Designing a minibinder against a Flavobacterium WxL domain-containing protein

The target is a WxL domain-containing protein from Flavobacterium, and the sequence here may be just one domain of it.

Target sequence: MGLSTHYINGNSSGQQTNHIKVTSNNGYEINVRATTEYFSLNGNMTTLPVNTIMIATSLGDDLTGSGSAAPASLQINSAVPLSTSNTNIVSSGEGESARGFHVTYSIPASQTSNYLNKEPGTYTTNVIYTVVPQ

The site consists mainly of β-strands and neighbouring loops, and the binder is a 65-residue miniprotein.

Starting binder: SSSIKIELDENGRLKIIINLQIIVEYSREEEEEDEDKDKEKEKPKITLKISPSEIEVVVKLKKSN

Co-folded model of the target and the binder:
């Protein structure tokens, strides 16, 4: 009797603390996308979708050391799938100095079946973050 | 490849573009040596890594008009 929960229990990068650090004198947005719809393996496009990756974003530290609260206008889209379309993860109507954002990349349990029939190997794609000052 | 680029769109708005790589290492671990070579329960292992793990963007615009 196999224990499926054992196989799929820990598919996460772990939290990348202050993965993105922003200093801006203007309001800004942060968008994310993948460069390809499918992962590559050994230089070849595969059928493994990049949207098996979830991007979880949360408020990070005030890295100036002053401990200032984030602006009330700050909005975080806290969980989005990776895709080739730009997806907004952060929107702020005000600038900040040395604001961090924590990011975790994960493969949700609902997506792990996509991996069981794939060739073992090192799969890659690129992630593009776009910071747009307002 | 990892890169940071600065672009202007058709409306002259600034865009800072950061390129990172997601790496998924997928393997099927064998328990130990193959006493029986019984593969009824291969142990899939998926390791997810991001490179680089930190990016910093500094935007200092002199004007806001």
């Amino acid at each position: 009797m196999g224990l499926s929960t054992h196989y799929i229990n820990g598919n996460s990068s772990g939290q990348q603390t202050n993965h993105i650090k922003v200093t801006s004198n203007n309001g800004y947005e942060i968008n994310v996308r993948a460069t390809t719809e499918y992962f590559s393996l050994n230089g070849n496009m595969t059928t493994l979708p990049v949207n098996t990756i979830m991007i979880a974003t949360s408020l990070g530290d005030d890295l100036t050391g002053s401990g200032s609260a984030a602006p009330a206008s700050l909005q975080i889209n806290s969980a989005v799938p990776l895709s080739t379309s730009n997806t907004n993860i952060v929107s702020s109507g005000e600038g900040e100095s040395a604001r961090g954002f924590h990011v975790t990349y994960s493969i949700p349990a609902s997506q792990t079946s996509n991996y069981l029939n794939k060739e073992p190997g090192t799969y890659t794609t690129n992630v593009i973050y776009t910071v747009v000052p307002q | 490849s990892s890169s940071i680029k600065i672009e202007l769109d058709e409306n002259g708005r600034l865009k800072i573009i950061i390129n990172l790589q997601i790496i998924v290492e997928y393997s099927r671990e064998e328990e130990e040596e193959d006493e029986d070579k019984d593969k009824e329960k291969e142990k899939p292992k998926i390791t997810l890594k991001i490179s680089p793990s930190e990016i910093e963007v500094v935007v200092k615009l002199k004007k806001s008009n």

At the start, binder strand 2 pairs with target Gly121 through Val131, and strand 4 with target His19 through Asn25. Binder strand 3 lies across target Tyr105, Ile107 and Tyr115. Every structure and binding outcome described here is computed rather than measured. Each variant is made from, and compared with, the current lead, the best design so far.

1. What does I46L/L48I, in binder strand 3, do to the starting design? Prediction: It is expected to help greatly. Binder Leu46 keeps the contact with target Tyr115, adds Ile107 and makes a backbone hydrogen bond to Asn11. Binder Ile48 stays on target Tyr105 and Ile107 while trading Ile53 for Asn11 and Ser12. Binder Val24 also gains target Ile107 and Tyr115. Moving the side-chain branches may improve the hydrophobic fit, though neither substitution can be credited alone. Both are carried forward.

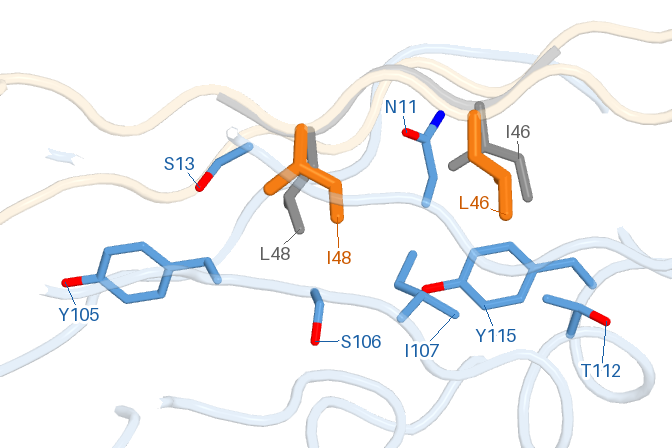
I46L/L48I near target Asn11, Tyr105, Ile107 and Tyr115, with old side chains gray, new ones orange and target residues blue. Each close-up shows one of several predicted models, with close polar atoms joined by dashes; the discussion ignores those that don't recur across predictions.

2. How does V24I/V59L, which enlarges valines in strands 2 and 4, fare? Prediction: It is far inferior by the score, and the current lead stands. Binder Ile24 keeps target Phe39 and Tyr115 but exchanges Ile107 for Ile53. Binder Leu59 retains the valine's contacts, while binder Ile16 leaves target Pro133. Crowding is possible, but this pair cannot show which site is responsible.

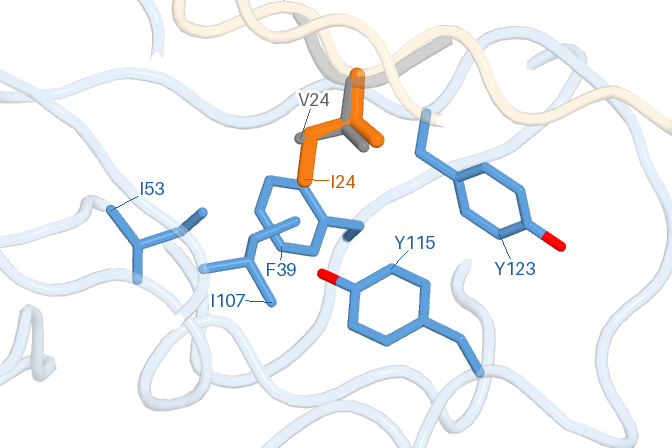
V24I among target Phe39, Ile53, Ile107, Tyr115 and Tyr123.

3. What follows from I16S/Q21W in strand 2? Prediction: The pair is expected to hurt and is not kept. Binder Ile16 pairs with target Val131 and touches Pro133, whereas the serine pairs with target Tyr129. Binder Ile18 likewise moves from target Tyr129 to Val127, so this stretch slips by two residues. Binder Trp21 adds target Thr122 to the existing Thr124 contact, apparently too little to offset the slip.

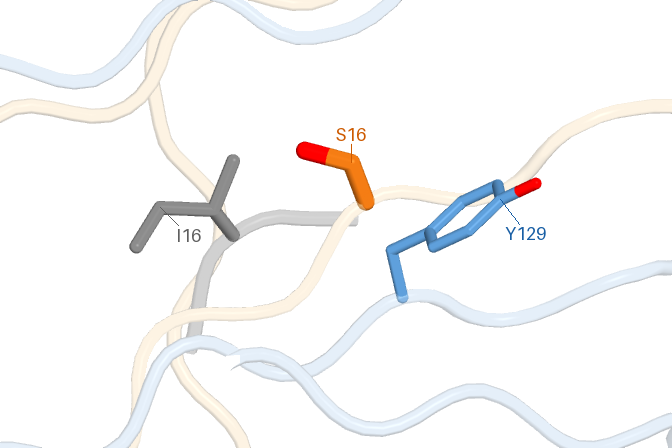
I16S beside target Tyr129, with the old binder laid onto the new pose.

4. How does I18L/V57A, in strands 2 and 4, compare? Prediction: It is superior by the score and becomes the current lead. Binder Leu18 lies against target Tyr129 and binder Ala57 against target Val131, as their predecessors do, with backbone pairing intact. Farther away, binder Tyr26, Pro44 and Leu46 gain target Ile8, while binder Ile55 loses target Ile20 and Tyr129. The unchanged local contacts do not explain the gain.

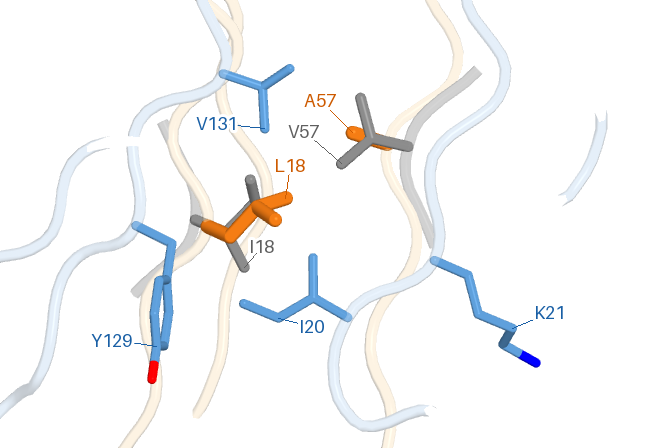
I18L/V57A with target Ile20, Lys21, Tyr129 and Val131.

5. What is the effect of the loop substitutions S53T/L61V? Prediction: They are predicted to destabilize the complex strongly and are dropped. Binder Thr53 preserves the backbone hydrogen bond to target His19, and binder Val61 still meets target Asn25, Asn26 and Pro133. Binder Asn19 loses its hydrogen bond to target Asn126, but other contacts form, leaving so large a penalty unexplained.

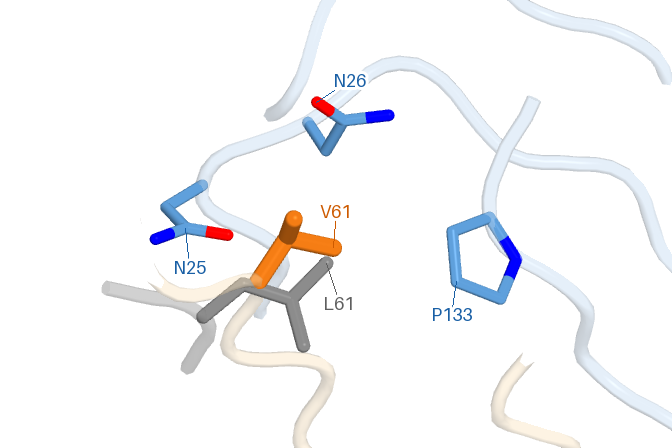
L61V beside target Asn25, Asn26 and Pro133.

6. And the combination S53T/V59L? Prediction: This variant is inferior by the score, so the current lead remains. Binder Thr53 again holds target His19. Binder Leu59 adds a backbone hydrogen bond to target Ser24, but binder Leu18 loses its packing against target Tyr129, and binder Tyr26 leaves target Ile8. The larger leucine may disturb packing elsewhere, although the threonine could also contribute.

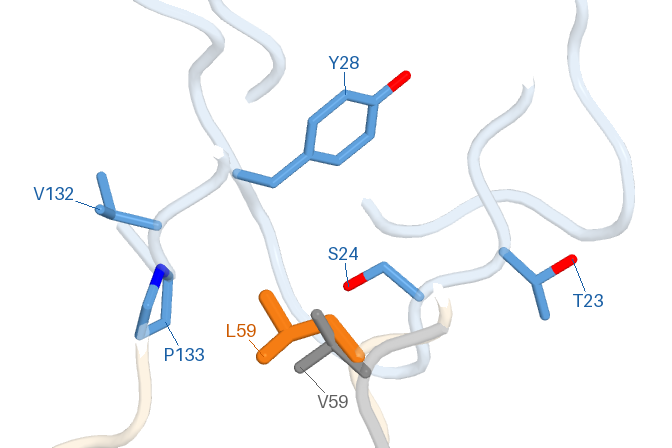
V59L near target Thr23, Ser24 and Pro133.

7. What happens with L18Q/V24F, both in strand 2? Prediction: It is expected to hurt badly and is set aside. In the current lead, binder Leu18 rests on target Tyr129, and binder Val24 fits among target Phe39, Ile107 and Tyr115. The variant cannot be placed reliably, so its contacts are unknown. A polar amide may suit the first site poorly, or an aromatic ring may overfill the second.

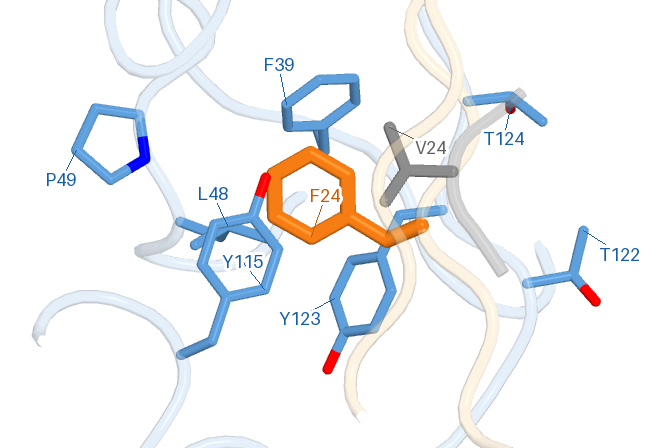
V24F laid onto the earlier design's pose, near target Phe39, Tyr115 and Tyr123.

8. Where does L20I/Y26D, on the same strand, rank? Prediction: It is far inferior by the score and is not adopted. Binder Tyr26 contacts target Ile8, Tyr115, Pro120 and Tyr123, among others, and hydrogen-bonds to the Tyr115 backbone. Aspartate only grazes target Pro120. The strand slips, with binder Ile20 pairing to target Thr125 instead of Val127. Losing the aromatic ring plausibly removes an anchor, though that substitution is not isolated.

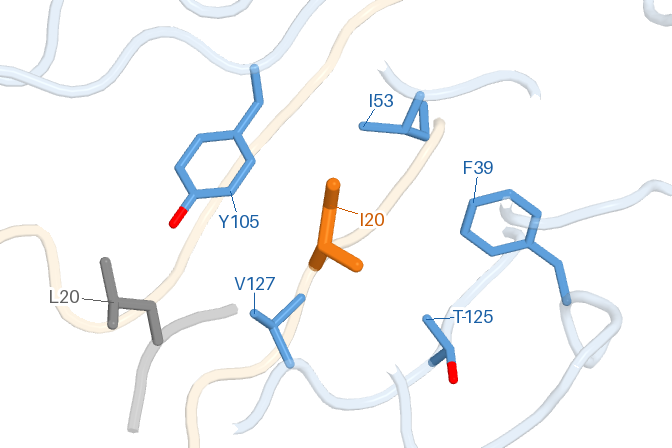
L20I near target Tyr105, Thr125 and Val127, with the old binder laid onto the new pose.

9. How does the complex respond to V24A/E56R, in strands 2 and 4? Prediction: The pair is predicted to destabilize it greatly, and the current lead holds. Binder Ala24 leaves the valine's hydrophobic pocket and pairs with target Gly121 rather than Tyr123. Binder Arg56 puts a positive charge near target Lys21, where the glutamate packs. An underfilled pocket, charge repulsion or both could be responsible.

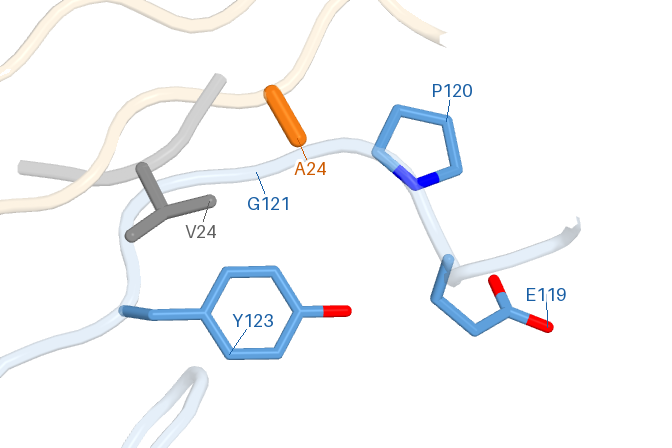
V24A near target Pro120, Gly121 and Tyr123, with the old binder laid onto the new pose.

10. What comes of E54I/A57T, in strand 4 and the loop before it? Prediction: It is expected to hurt severely and is discarded. Binder Ile54 still touches target Lys21 but cannot form the glutamate's salt bridge. Binder Thr57 keeps its backbone pairing, yet contacts target Val22 instead of Val131. The cost may come from the lost charge pair or from a hydroxyl in nonpolar surroundings.

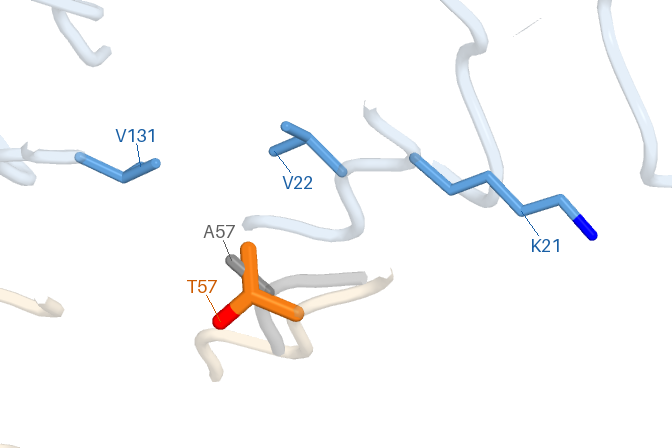
A57T with target Lys21, Val22 and Val131.

11. What does K15R/I22L do in strand 2? Prediction: It is predicted to stabilize the complex, and both substitutions join the current lead. Binder Arg15 lies on target Thr130, as the lysine does. Binder Leu22 keeps target Ile53, Tyr105, Thr125 and Val127 and also reaches Phe39, while binder Gln21 and Ile23 leave target Thr124. Leucine's shape may suit this hydrophobic pocket better, but the arginine's share is unknown.

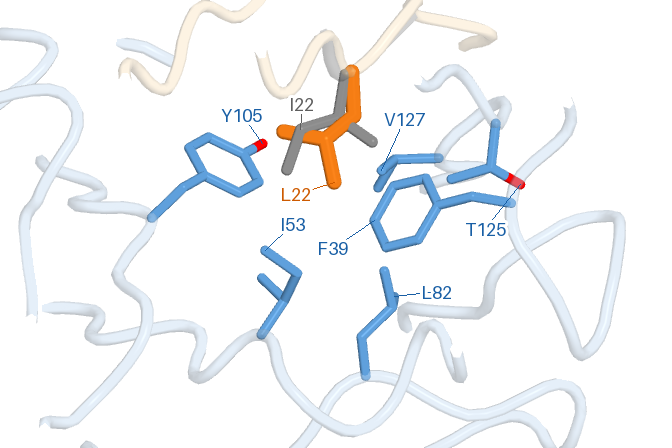
I22L among target Phe39, Ile53, Leu82, Tyr105 and Val127.

12. How do the adjacent substitutions R15N/I16P fare? Prediction: They are inferior by the score and are not retained. Binder Asn15 touches target Val132 in place of Thr130, and binder Leu14 and Ile17 lose target Pro133 and Thr130, respectively. Binder Pro16 still hydrogen-bonds with target Val131, but proline lacks a backbone NH and may distort this end of the strand.

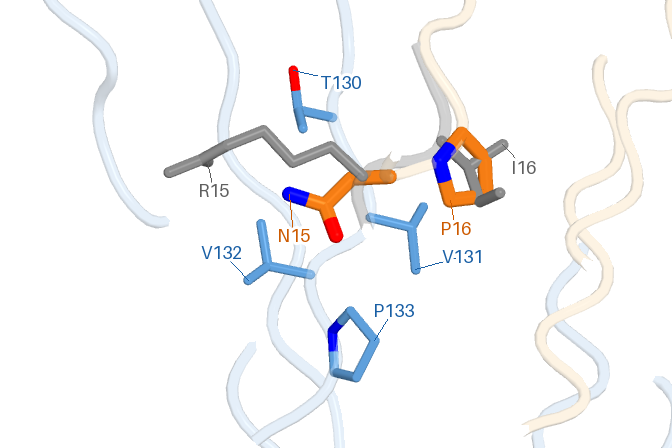
R15N/I16P alongside target Thr130, Val131, Val132 and Pro133.

13. What about V24I/I55L, in strands 2 and 4? Prediction: It is about equal by the score, leaving the current lead in place. Binder Ile24 keeps target Phe39 and Ile107 but loses Tyr115, and binder Leu55 preserves the backbone pairing with target His19 and Lys21. Isoleucine therefore seems tolerable at binder position 24. That casts suspicion on V59L in variant 2, although the surrounding sequence differs.

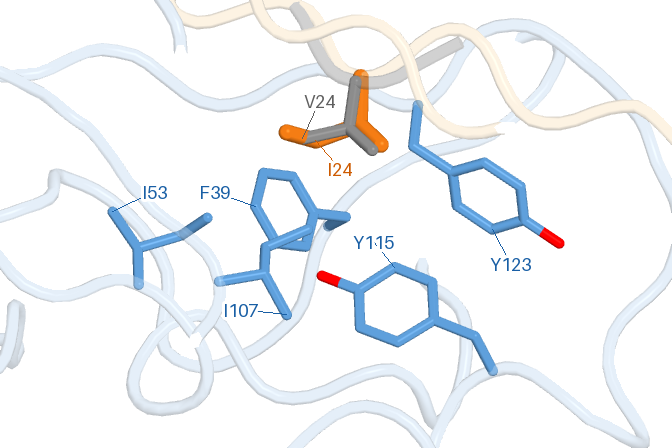
V24I with target Phe39, Ile53, Ile107 and Tyr115.

14. What results from changing charges in those strands with R28H/E56K? Prediction: Little change is expected, and neither substitution is kept. Binder His28 gives up the arginine's hydrogen bonds to the target Leu116 and Lys118 backbone and only brushes Pro120. Binder Lys56 still lies against target Lys21. Those bonds appear dispensable, and the tolerated positive charge points toward V24A as the likelier problem in variant 9.

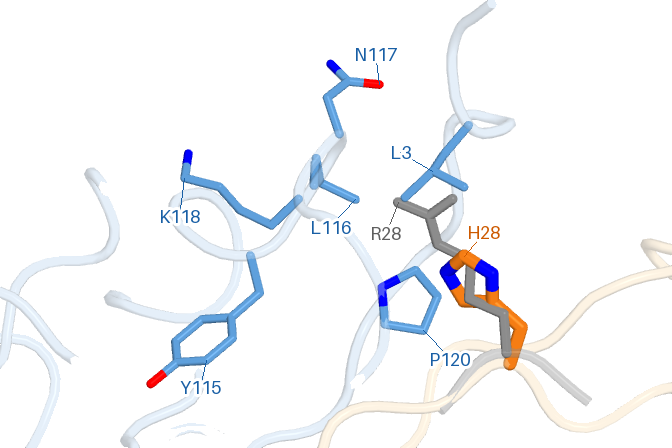
R28H near target Leu116, Lys118 and Pro120.

15. How does P44L/L61M, in strand 3 and the loop after strand 4, compare? Prediction: It is roughly level by the score, so the current lead stays. Binder Leu44 keeps target Ile8, adds His6 and Leu116, and pairs with the Tyr7 backbone. Binder Met61 retains target Pro133 but loses Asn26, and binder Val24 leaves target Tyr115. Gains and losses may cancel.

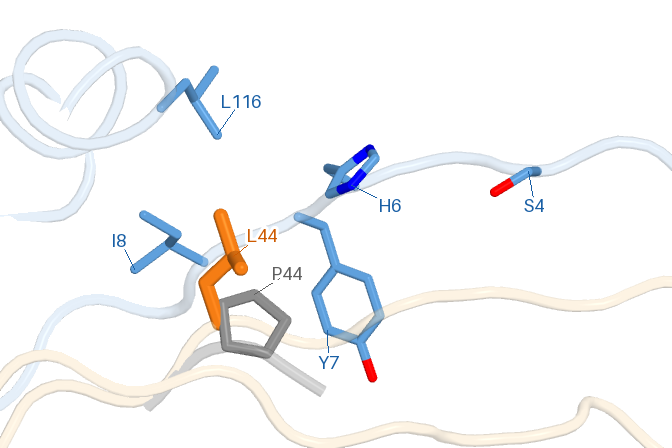
P44L beside target His6, Tyr7, Ile8 and Leu116.

16. What does N19D/P44E, adding acidic groups to strands 2 and 3, do? Prediction: Predicted stability is about the same, and the pair is not carried forward. Binder Asp19 keeps the hydrogen bond to target Asn126 and the contact with Ile128. Binder Glu44 touches target Ile8, as the proline does. With these interactions preserved, both sites seem able to accept a charge.

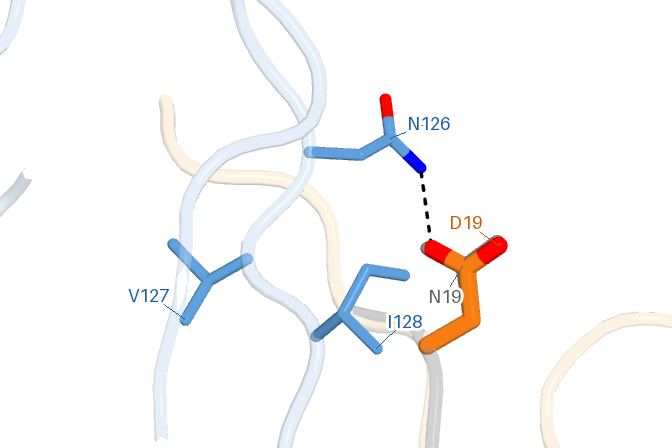
N19D beside target Asn126, Val127 and Ile128.

17. How does E56Q/K60F, in strand 4 and the following loop, perform? Prediction: It is expected neither to help nor to hurt appreciably, and the current lead is unchanged. Binder Gln56 stays on target Lys21. Binder Phe60 rests against target Thr23 and Asn25, which the lysine scarcely reaches, but binder Pro44 and Leu46 lose target Ile8, perhaps offsetting any benefit.

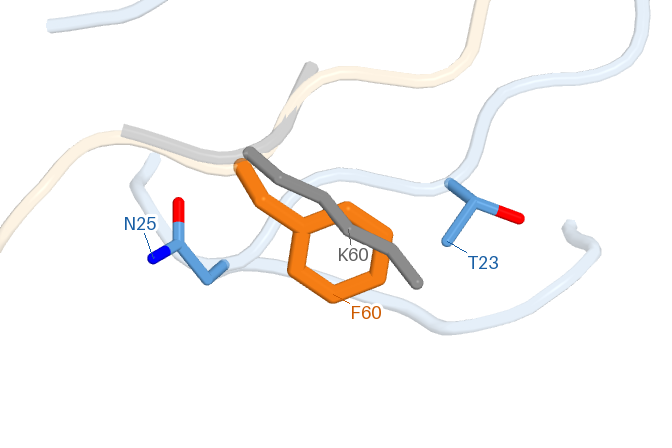
K60F next to target Thr23 and Asn25.

The best design overall is variant 11, which carries K15R/I18L/I22L/I46L/L48I/V57A. It is far superior to the start by the score, and its interface is predicted with confidence.

Final binder: SSSIKIELDENGRLRIILNLQLIVEYSREEEEEDEDKDKEKEKPKLTIKISPSEIEAVVKLKKSN

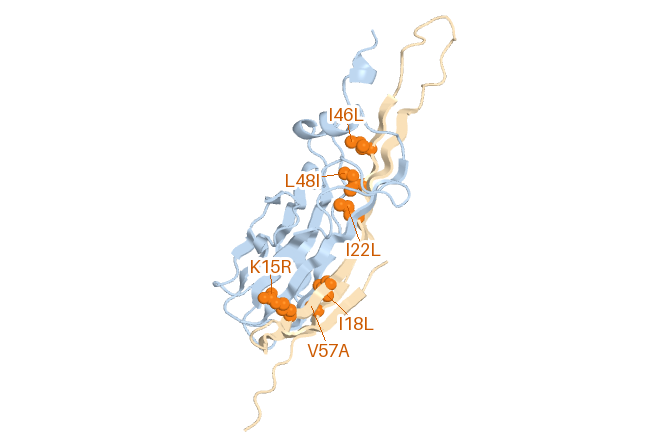
The whole final complex, with the target pale blue, the binder pale orange and side chains that differ from the start as orange spheres.

The predictions favor a binder that pairs its backbone with both target strands and fills the adjoining hydrophobic surface with medium-sized aliphatic side chains. Binder Leu22, Val24, Leu46 and Ile48 cover target Phe39, Ile53, Tyr105, Ile107 and Tyr115, while binder Leu18 and Leu20 cover target Tyr129. The favored binder also has an aromatic Tyr26, an acidic Glu54 facing target Lys21, a small nonpolar residue at position 57, and Val59 and Leu61 against target Pro133. Binder positions 19, 28, 44, 56 and 60 appear more permissive.

Because substitutions come in pairs, what to avoid at each binder position is an inference. The predictions disfavor variants with serine or proline at 16, glutamine at 18, alanine or phenylalanine at 24, aspartate at 26, threonine at 53 or 57, isoleucine at 20 or 54, leucine at 59 or valine at 61. They favor modest adjustments of hydrophobic shape that leave the strands in register.